# Minibinder designs against a Planctomycetia carboxypeptidase regulatory-like domain-containing protein

Target sequence: MMKHQIARVLVLVSIAGTCLSTASCQKTDPNRKETIPVCGEVYVDGQPAAMLQIQCHPVEGMDTQQPTITQAVTDQEGKFQLATYEAGDGAPVGEYKLTFVWQNFSAVAASYSGPDKLKKRYADPGKSPFPLRVEKGKQVDLGRIELSTK

Starting minibinder sequence: FYFFFFFFNRLRNNGGRTRLQLRAFFFDKDGKQKGIKNFYFEYDDDYDYDYYYYYMKFLFLKQ

Folding the sequences together gives this model.
Amino acid sequence: MMKHQIARVLVLVSIAGTCLSTASCQKTDPNRKETIPVCGEVYVDGQPAAMLQIQCHPVEGMDTQQPTITQAVTDQEGKFQLATYEAGDGAPVGEYKLTFVWQNFSAVAASYSGPDKLKKRYADPGKSPFPLRVEKGKQVDLGRIELSTK
Amino acid sequence: FYFFFFFFNRLRNNGGRTRLQLRAFFFDKDGKQKGIKNFYFEYDDDYDYDYYYYYMKFLFLKQ
């Protein structure tokens, strides 16, 4: 069948192209925005909060020409570095609201599960009291972010 | 020993296309972050959003 022969040829060409030169570039966005490093640490009820999710929400909405998602996960000491393309590369220049979600982590499922231990108190970007302003050439240290379950 | 955290993100552009991103954070056994990887897929409206999430996660874990 012509359809099957074309599909087989396209698959072989794709494999050969991947092996030749461009495999490493296929996962890269060529229109990357400059990012500025941003770090901090999160405490909940006076204790470092491990495996807590941080999300940046652009105040003026997502850039639809060069869309990006900037996130982090806290380590065992509650420390984080924002990531947009690569670990610790930070965030694009702009103004953001930060949100925080803290679910149980399952290493077996490699995912979060269960209710937010913060009870969605910090999950709404429209109500967030946590601004982040990122400016070119100015790395940001947010210091210690104190959250409460009460 | 290493473990992973997954985020599943939607990137919208003004061309009407949604680009899906599976982002994995890598951690060592002591809970120190070792890196991230991003996988991208062009969303086809013919398929359910959850289908892409589990499929991309399956492909990642199979590696």
């Amino acid at each position: 069948m012509m359809k099957h022969q074309i599909a087989r040829v396209l698959v072989l060409v794709s494999i050969a192209g991947t092996c030749l030169s461009t495999a490493s570039c296929q996962k890269t966005d060529p229109n990357r925005k400059e990012t500025i490093p941003v770090c901090g640490e999160v405490y909940v009820d006076g204790q470092p909060a491990a495996m807590l999710q941080i999300q940046c929400h652009p105040v003026e909405g997502m850039d639809t020409q060069q869309p990006t998602i900037t996130q982090a996960v806290t380590d065992q000491e509650g420390k984080f570095q924002l990531a947009t393309y690569e670990a610790g590369d930070g965030a694009p220049v702009g103004e953001y609201k930060l949100t925080f979600v803290w679910q149980n982590f399952s290493a077996v499922a490699a995912s979060y599960s269960g209710p937010d231990k913060l009870k969605k108190r910090y999950a709404d970007p429209g109500k967030s009291p946590f601004p982040l302003r990122v400016e070119k050439g100015k790395q940001v240290d947010l210091g210690r972010i104190e959250l409460s379950t009460k | 020993f290493y473990f992973f955290f997954f985020f599943f993100n939607r990137l919208r552009n003004n061309g009407g296309r949604t680009r899906l991103q599976l982002r994995a954070f890598f951690f060592d056994k002591d809970g120190k972050q070792k890196g991230i990887k991003n996988f991208y897929f062009e969303y086809d409206d013919d398929y359910d959003y959850d289908y892409y999430y589990y499929y991309m996660k399956f492909l990642f874990l199979k590696q």

All structures and binding outcomes here were computed, and none was measured in the laboratory.

## The binder's first and second strands

Design 1 made the change F1Q at the binder's N-terminus, where Phe1 had no steady target contact. Our model suggested that F1Q enhanced recognition of the target, and it became the parent, the design on which further changes were made. Gln1 made no steady contact either. The pose shifted, with binder Phe3 and Phe5 leaving target Phe105 and binder Phe6 leaving target Ala110, so the contacts did not explain the gain.

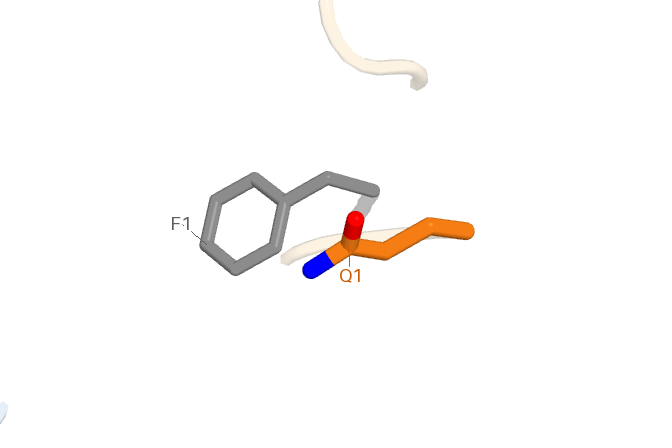
F1Q, with no target residue near enough to draw; close-ups show old side chains in gray, new ones in orange and target residues in blue. Each close-up shows one of several predicted models, with close polar atoms joined by dashes; the text follows the consensus of the predictions, so the two can differ.

Design 2 introduced F5L/R10N/F25I. On the first strand, binder Phe5 had packed against target Gln53, Val73 and Tyr112, while Arg10 grazed Met62 and Ile69. Binder Phe25, on the second strand, had covered Ala72, Val73 and Ala83. The predicted hold on the target was far looser. In a shifted pose, Leu5 met target Phe105 and Tyr112, Asn10 remained peripheral, and Ile25 only brushed Val73. Isoleucine may have been too short to cover this shallow nonpolar patch.

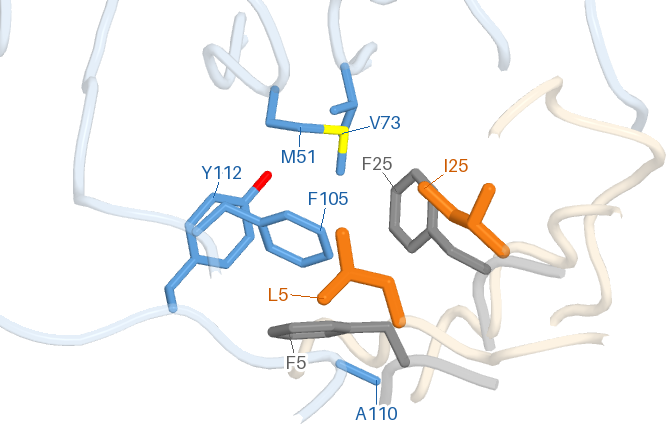
F5L and F25I near target Met51, Val73, Phe105 and Tyr112, with the old binder laid onto the new pose.

Design 3 carried L11N/F27D/Y47D. Binder Leu11 had rested on the target's Pro67, Thr68 and Ile69 loop, and binder Phe27 on Met51 and Val73; Tyr47 had no steady partner. This variant was expected to bind far more weakly than the parent, and the model could not place it reliably. Putting polar or charged groups against largely nonpolar surfaces was a plausible cause.

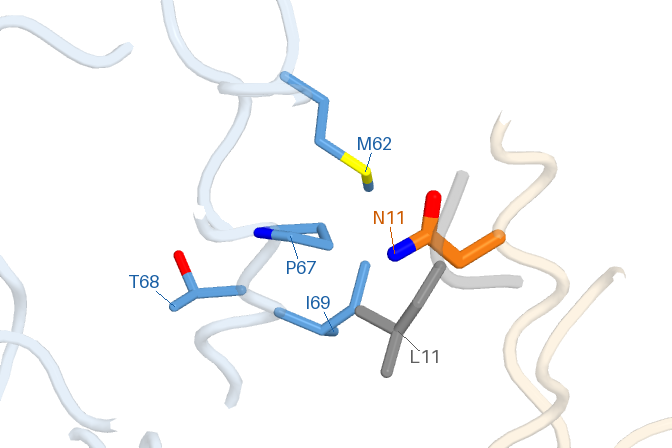
L11N near target Met62, Pro67, Thr68 and Ile69, with the variant laid onto the parent's pose.

Design 4 combined L11Q/N13H/R23T/Q33M. Binder Leu11 lay on that same loop, and second-strand Arg23 hydrogen-bonded to target Gln71 and the backbone of Ile69 and Thr84. Binder Asn13 had only skimmed target Thr64 and Pro67, and Gln33 had skimmed Val73 and Ala87. Predicted engagement faded sharply, leaving no dependable pose. Threonine probably could not span arginine's partners, though the polar replacement of Leu11 may also have mattered.

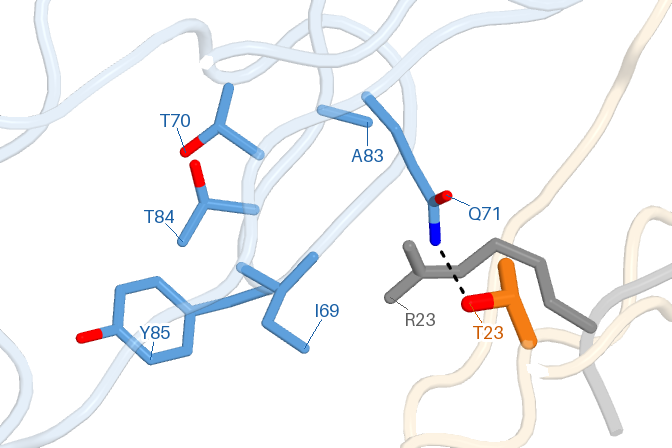
R23T beside target Ile69, Gln71 and Thr84.

## The target surface at Met51, Gln53 and Val73

Design 5 introduced F4Y/F5N/I36M/F58K. Binder Phe5 had contacted target Gln53, Val73 and Tyr112, and third-strand Ile36 had contacted Glu86 and Ala87. Neither Phe4 nor the helical Phe58 had a steady partner. In silico, affinity improved, and this design became the parent.

Asn5 hydrogen-bonded to target Gln53 and the Met51 backbone while still packing against Val73 and Tyr112. Met36 additionally reached Ala83, Tyr4 brushed Ser111 and Tyr112, and Lys58 stayed clear. Binder Phe6 gained a backbone hydrogen bond to target Gln53, and binder Phe3 moved from Met51 to Phe105. A small amide may have suited this partly polar site better than a ring, but no change was isolated.

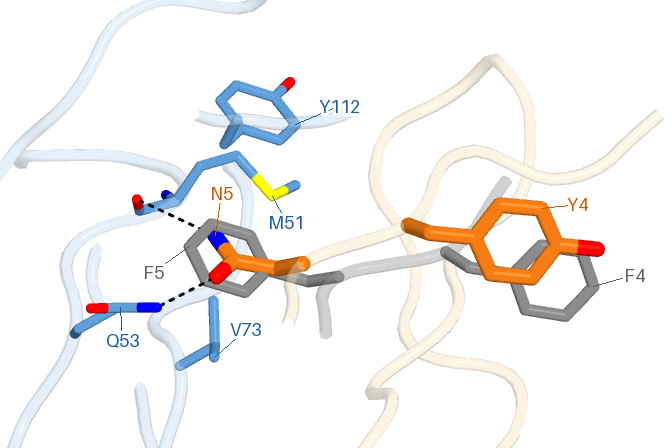
F5N and F4Y with target Met51, Gln53, Val73 and Tyr112.

Design 6 carried N13L/F27L/E42Y. Binder Phe27 had packed against target Met51 and Val73, whereas Asn13 lightly touched Thr64 and Glu42 lightly touched Arg8. Our model suggested that these changes severely hindered recognition. Leu27 kept both partners, Leu13 settled on target Pro67, and Tyr42 made no steady contact. However, the pose shifted and binder Asn5 and Phe6 lost their hydrogen bonds to target Gln53, which may have outweighed the added packing.

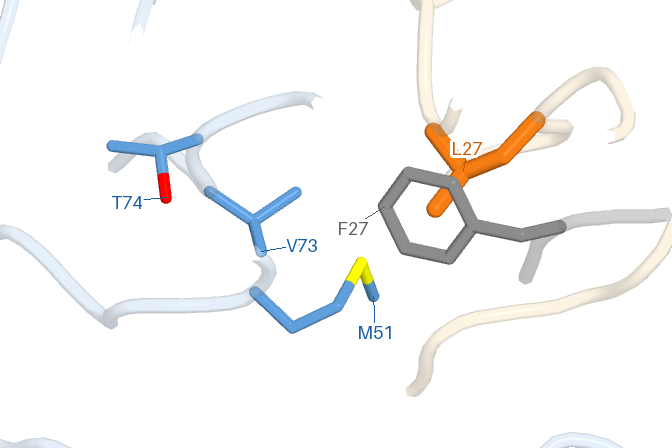
F27L beside target Met51, Val73 and Thr74.

## Target Gln71 and the nearby loops

Design 7 combined R23F/F27Y/Q33L/D44E. Binder Arg23 had linked target Ile69, Gln71 and Thr84, and Phe27 had covered Met51 and Val73. Binder Gln33 was marginal, near Val73 and Ala87, and Asp44 had no steady contact. The modelled hold was much looser, with no convincing pose. Phenylalanine cannot donate arginine's hydrogen bonds, making R23F a likely contributor.

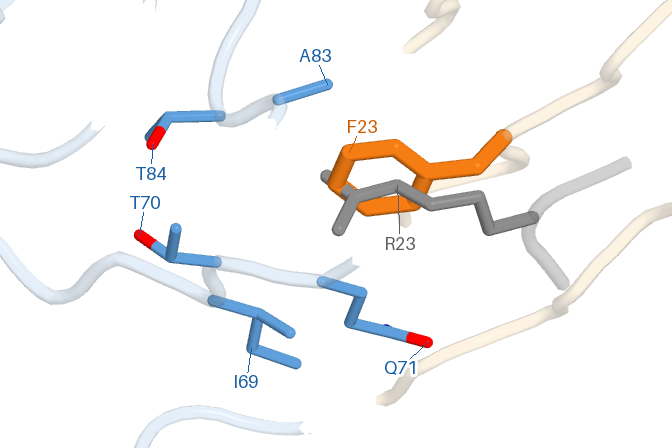
R23F among target Ile69, Gln71, Ala83 and Thr84.

Design 8 made the changes N9Y/R23Q/D30E/L59M. First-strand Asn9 of the binder had packed against target Ile69 and hydrogen-bonded to Gln71, partners it shared with Arg23. Binder Asp30 had grazed target Gln76, and Leu59 had no steady partner. The variant was predicted to bind far more weakly than the parent and could not be positioned with confidence. Glutamine is shorter than arginine and uncharged, and tyrosine is much bulkier than asparagine, so both probably disturbed the bonding around target Gln71.

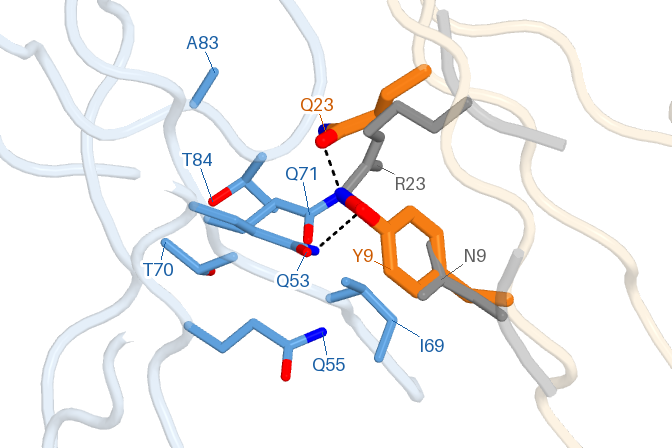
R23Q and N9Y near target Gln55, Ile69, Gln71 and Thr84.

Design 9 introduced N14K/G15K/Y55K. Binder Asn14, in a loop, had paired backbone to backbone with target Thr64, packed against it and hydrogen-bonded to Gln65. Gly15 and Tyr55 had no steady contacts. Predicted engagement remained steady, and the parent was retained. Lys14 kept the backbone bond and packed against Gln65, while the other new lysines stayed clear. A main-chain contact presumably depended little on the side chain.

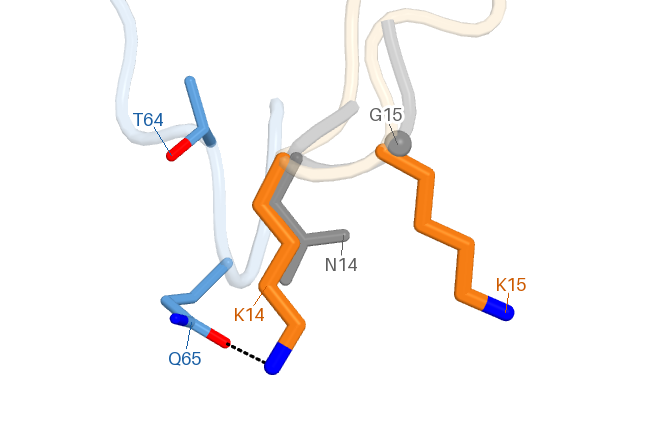
N14K and G15K beside target Thr64 and Gln65.

Design 10 carried N9D/G31P/D45E/K57R. Binder Asn9 had engaged target Ile69 and Gln71. Binder Gly31 had skimmed Met51, Asp75 and Gln76, Lys57 had skimmed Ala109 and Ser111, and Asp45 had no steady partner. Computed affinity declined steeply, and no reliable pose emerged. Aspartate matches asparagine in size but adds charge and lacks its hydrogen-bond donor, which may have mattered beside Gln71. Proline could also have distorted the binder's loop.

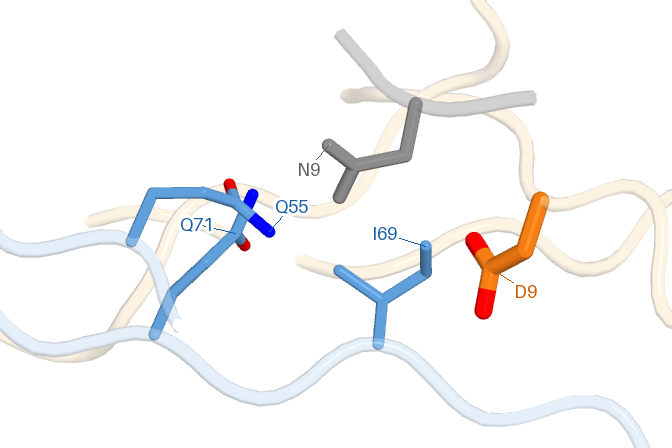
N9D near target Gln55, Ile69 and Gln71, with the variant laid onto the parent's pose.

## The binder's aromatic face and Arg23

Design 11 combined F3Y/F7Y/F27W/E42G. Binder Phe3 had rested on target Phe105, Phe7 on Gln53, Gln71 and Val73, and Phe27 on Met51 and Val73; Glu42 had grazed Arg8. Our model suggested that the changes hindered recognition. The new rings kept their partners, with Tyr3 adding target Ala107 and Trp27 adding Thr74 and Asp75, while Gly42 made no steady contact. As in design 6, though, the pose shifted and binder Asn5 and Phe6 lost their bonds to target Gln53. The extra packing apparently did not compensate.

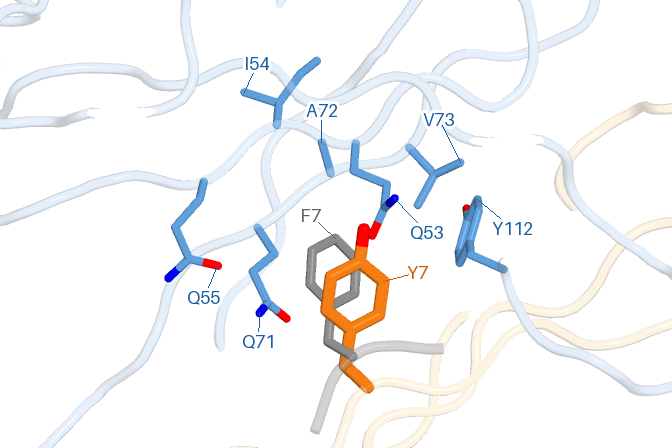
F7Y among target Gln53, Gln55, Gln71 and Val73.

Design 12 made R23F alone, replacing the binder side chain that bonded to target Gln71 and the Ile69 and Thr84 backbone. The predicted hold was far looser, and the model found no trustworthy pose. This change was therefore sufficient to account for the outcome of design 7. Together with the threonine and glutamine variants, it suggested that the site needed a long side chain with several hydrogen-bond donors.

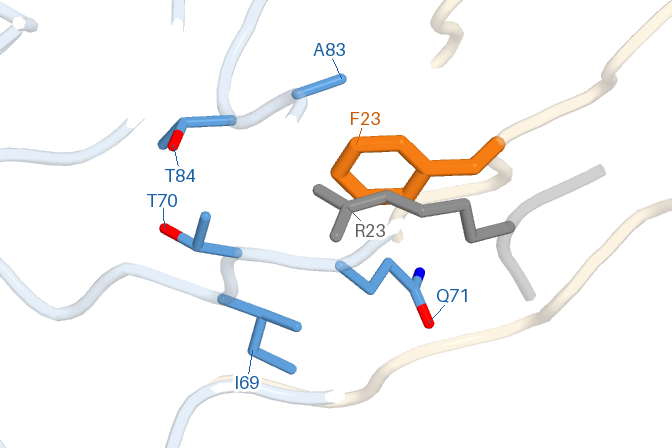
R23F facing target Ile69, Thr70, Gln71 and Thr84.

Design 13 introduced N5F/F25E/F27M/Q63A. Binder Asn5 had bonded to target Gln53 and the Met51 backbone, Phe25 had covered Ala72, Val73 and Ala83, and Phe27 had covered Met51 and Val73. The binder's terminal Gln63 had no steady contact. Binding was expected to be far weaker than the parent's, and the pose was unresolved. Earlier parents had accommodated Phe5, so placing a charged Glu25 on a nonpolar patch was the likelier, though unproven, cause.

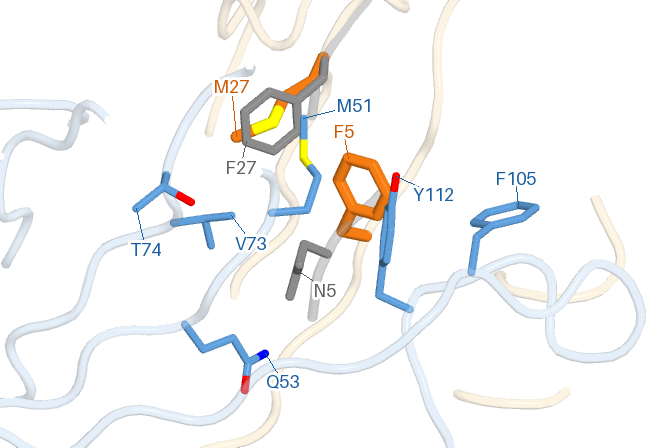
N5F and F27M near target Met51, Gln53, Val73 and Tyr112, with the variant laid onto the parent's pose.

## The third strand and the interface edges

Design 14 carried F3V/F27W/F39Y/Y40L. Binder Phe3 had contacted target Phe105, and Phe27 had contacted Met51 and Val73. On the binder's third strand, Phe39 had no steady partner and Tyr40 brushed target Leu10 and Leu12. Modelled engagement held steady, and the parent was kept. Val3 packed against target Phe105 and Tyr112, Trp27 added Asp75 to its partners, and neither Tyr39 nor Leu40 made steady contact. Binder Asn5 lost its bond to target Gln53, perhaps offset by a new backbone bond between binder Tyr4 and target Ala110. Tryptophan thus seemed tolerable at position 27, and was unlikely to explain design 11 by itself.

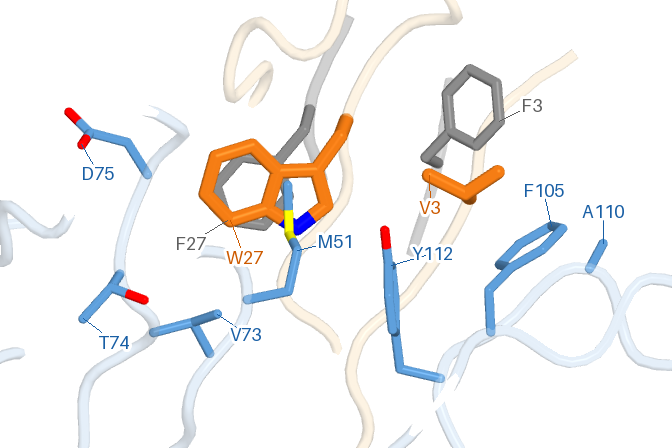
F27W and F3V with target Met51, Val73, Asp75, Phe105 and Tyr112.

Design 15 made the single change Y40I, where binder Tyr40 had lightly touched target Leu10 and Leu12. In silico, affinity was on par with the parent, which again stayed. Ile40 had no steady contact. The pose shifted, with binder Asn13 reaching target Pro67, binder Gly31 pairing with the Gln76 backbone, and binder Phe3 leaving Phe105. As with leucine, the result suggested that position 40 contributed little.

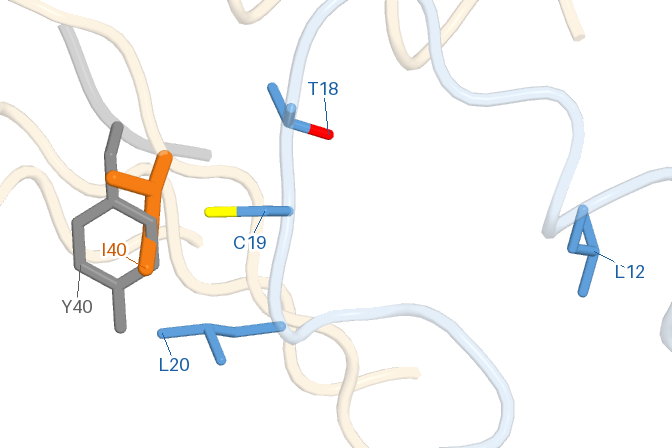
Y40I with target Leu12, Thr18, Cys19 and Leu20.

Design 16 combined R10V/R12K/F41Y. Binder Arg10 had grazed target Met62 and Ile69, Arg12 had grazed Met62, Thr64 and Pro67, and third-strand Phe41 had packed against Val9. Our model suggested that these changes enhanced recognition, and they were kept. Val10 and Lys12 retained the same faint contacts, whereas Tyr41 now lay against target Ile6, Ala7 and Arg8. A ring with a polar tip may have suited this mixed nonpolar and charged segment, although F41Y was not tested alone.

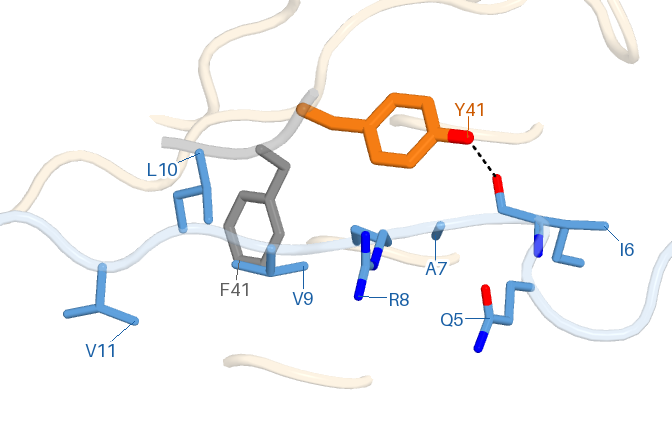
F41Y along the target segment from Gln5 to Val11, including Ile6, Ala7 and Arg8.

## What the target wants from a binder

Design 16 was the best overall, carrying F1Q/F4Y/F5N/R10V/R12K/I36M/F41Y/F58K. It was predicted to bind far better than the starting design, with a confidently modelled interface.

Final minibinder sequence: QYFYNFFFNVLKNNGGRTRLQLRAFFFDKDGKQKGMKNFYYEYDDDYDYDYYYYYMKKLFLKQ

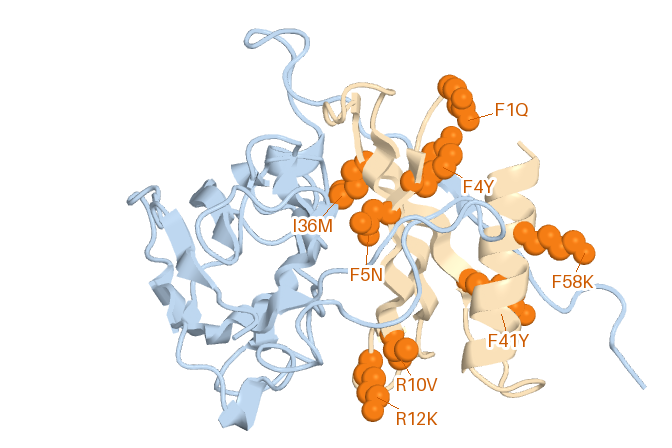
The final complex, with the target in pale blue, the binder in pale orange and side chains that differ from the start as orange spheres.

The predictions favored a binder sheet that combined hydrogen bonds with nonpolar packing. The clearest requirement was binder Arg23, reaching target Gln71 and the Ile69 and Thr84 backbone. Evidence from combined changes also favored small neutral amides at binder positions 9 and 5, facing target Gln71 and Gln53, with the Phe6 backbone bonding to Gln53 as well.

For packing, the predictions favored binder Phe7 and Phe25 around target Val73, phenylalanine or tryptophan at position 27 against Met51, and Leu11 on the loop from Pro67 to Ile69. At the edges, the best design placed Met36 against target Ala83, Glu86 and Ala87, bonded Asn38 to the Tyr85 backbone, and laid Tyr41 on the N-terminal segment. Binder positions 3, 14, 15, 40 and 55 appeared more permissive.

The predictions argued against replacing Arg23, adding bulk or charge at position 9, putting polar or acidic side chains at positions 11, 25 or 27, and accepting extra packing in poses that lost both the Asn5 and Phe6 bonds to target Gln53.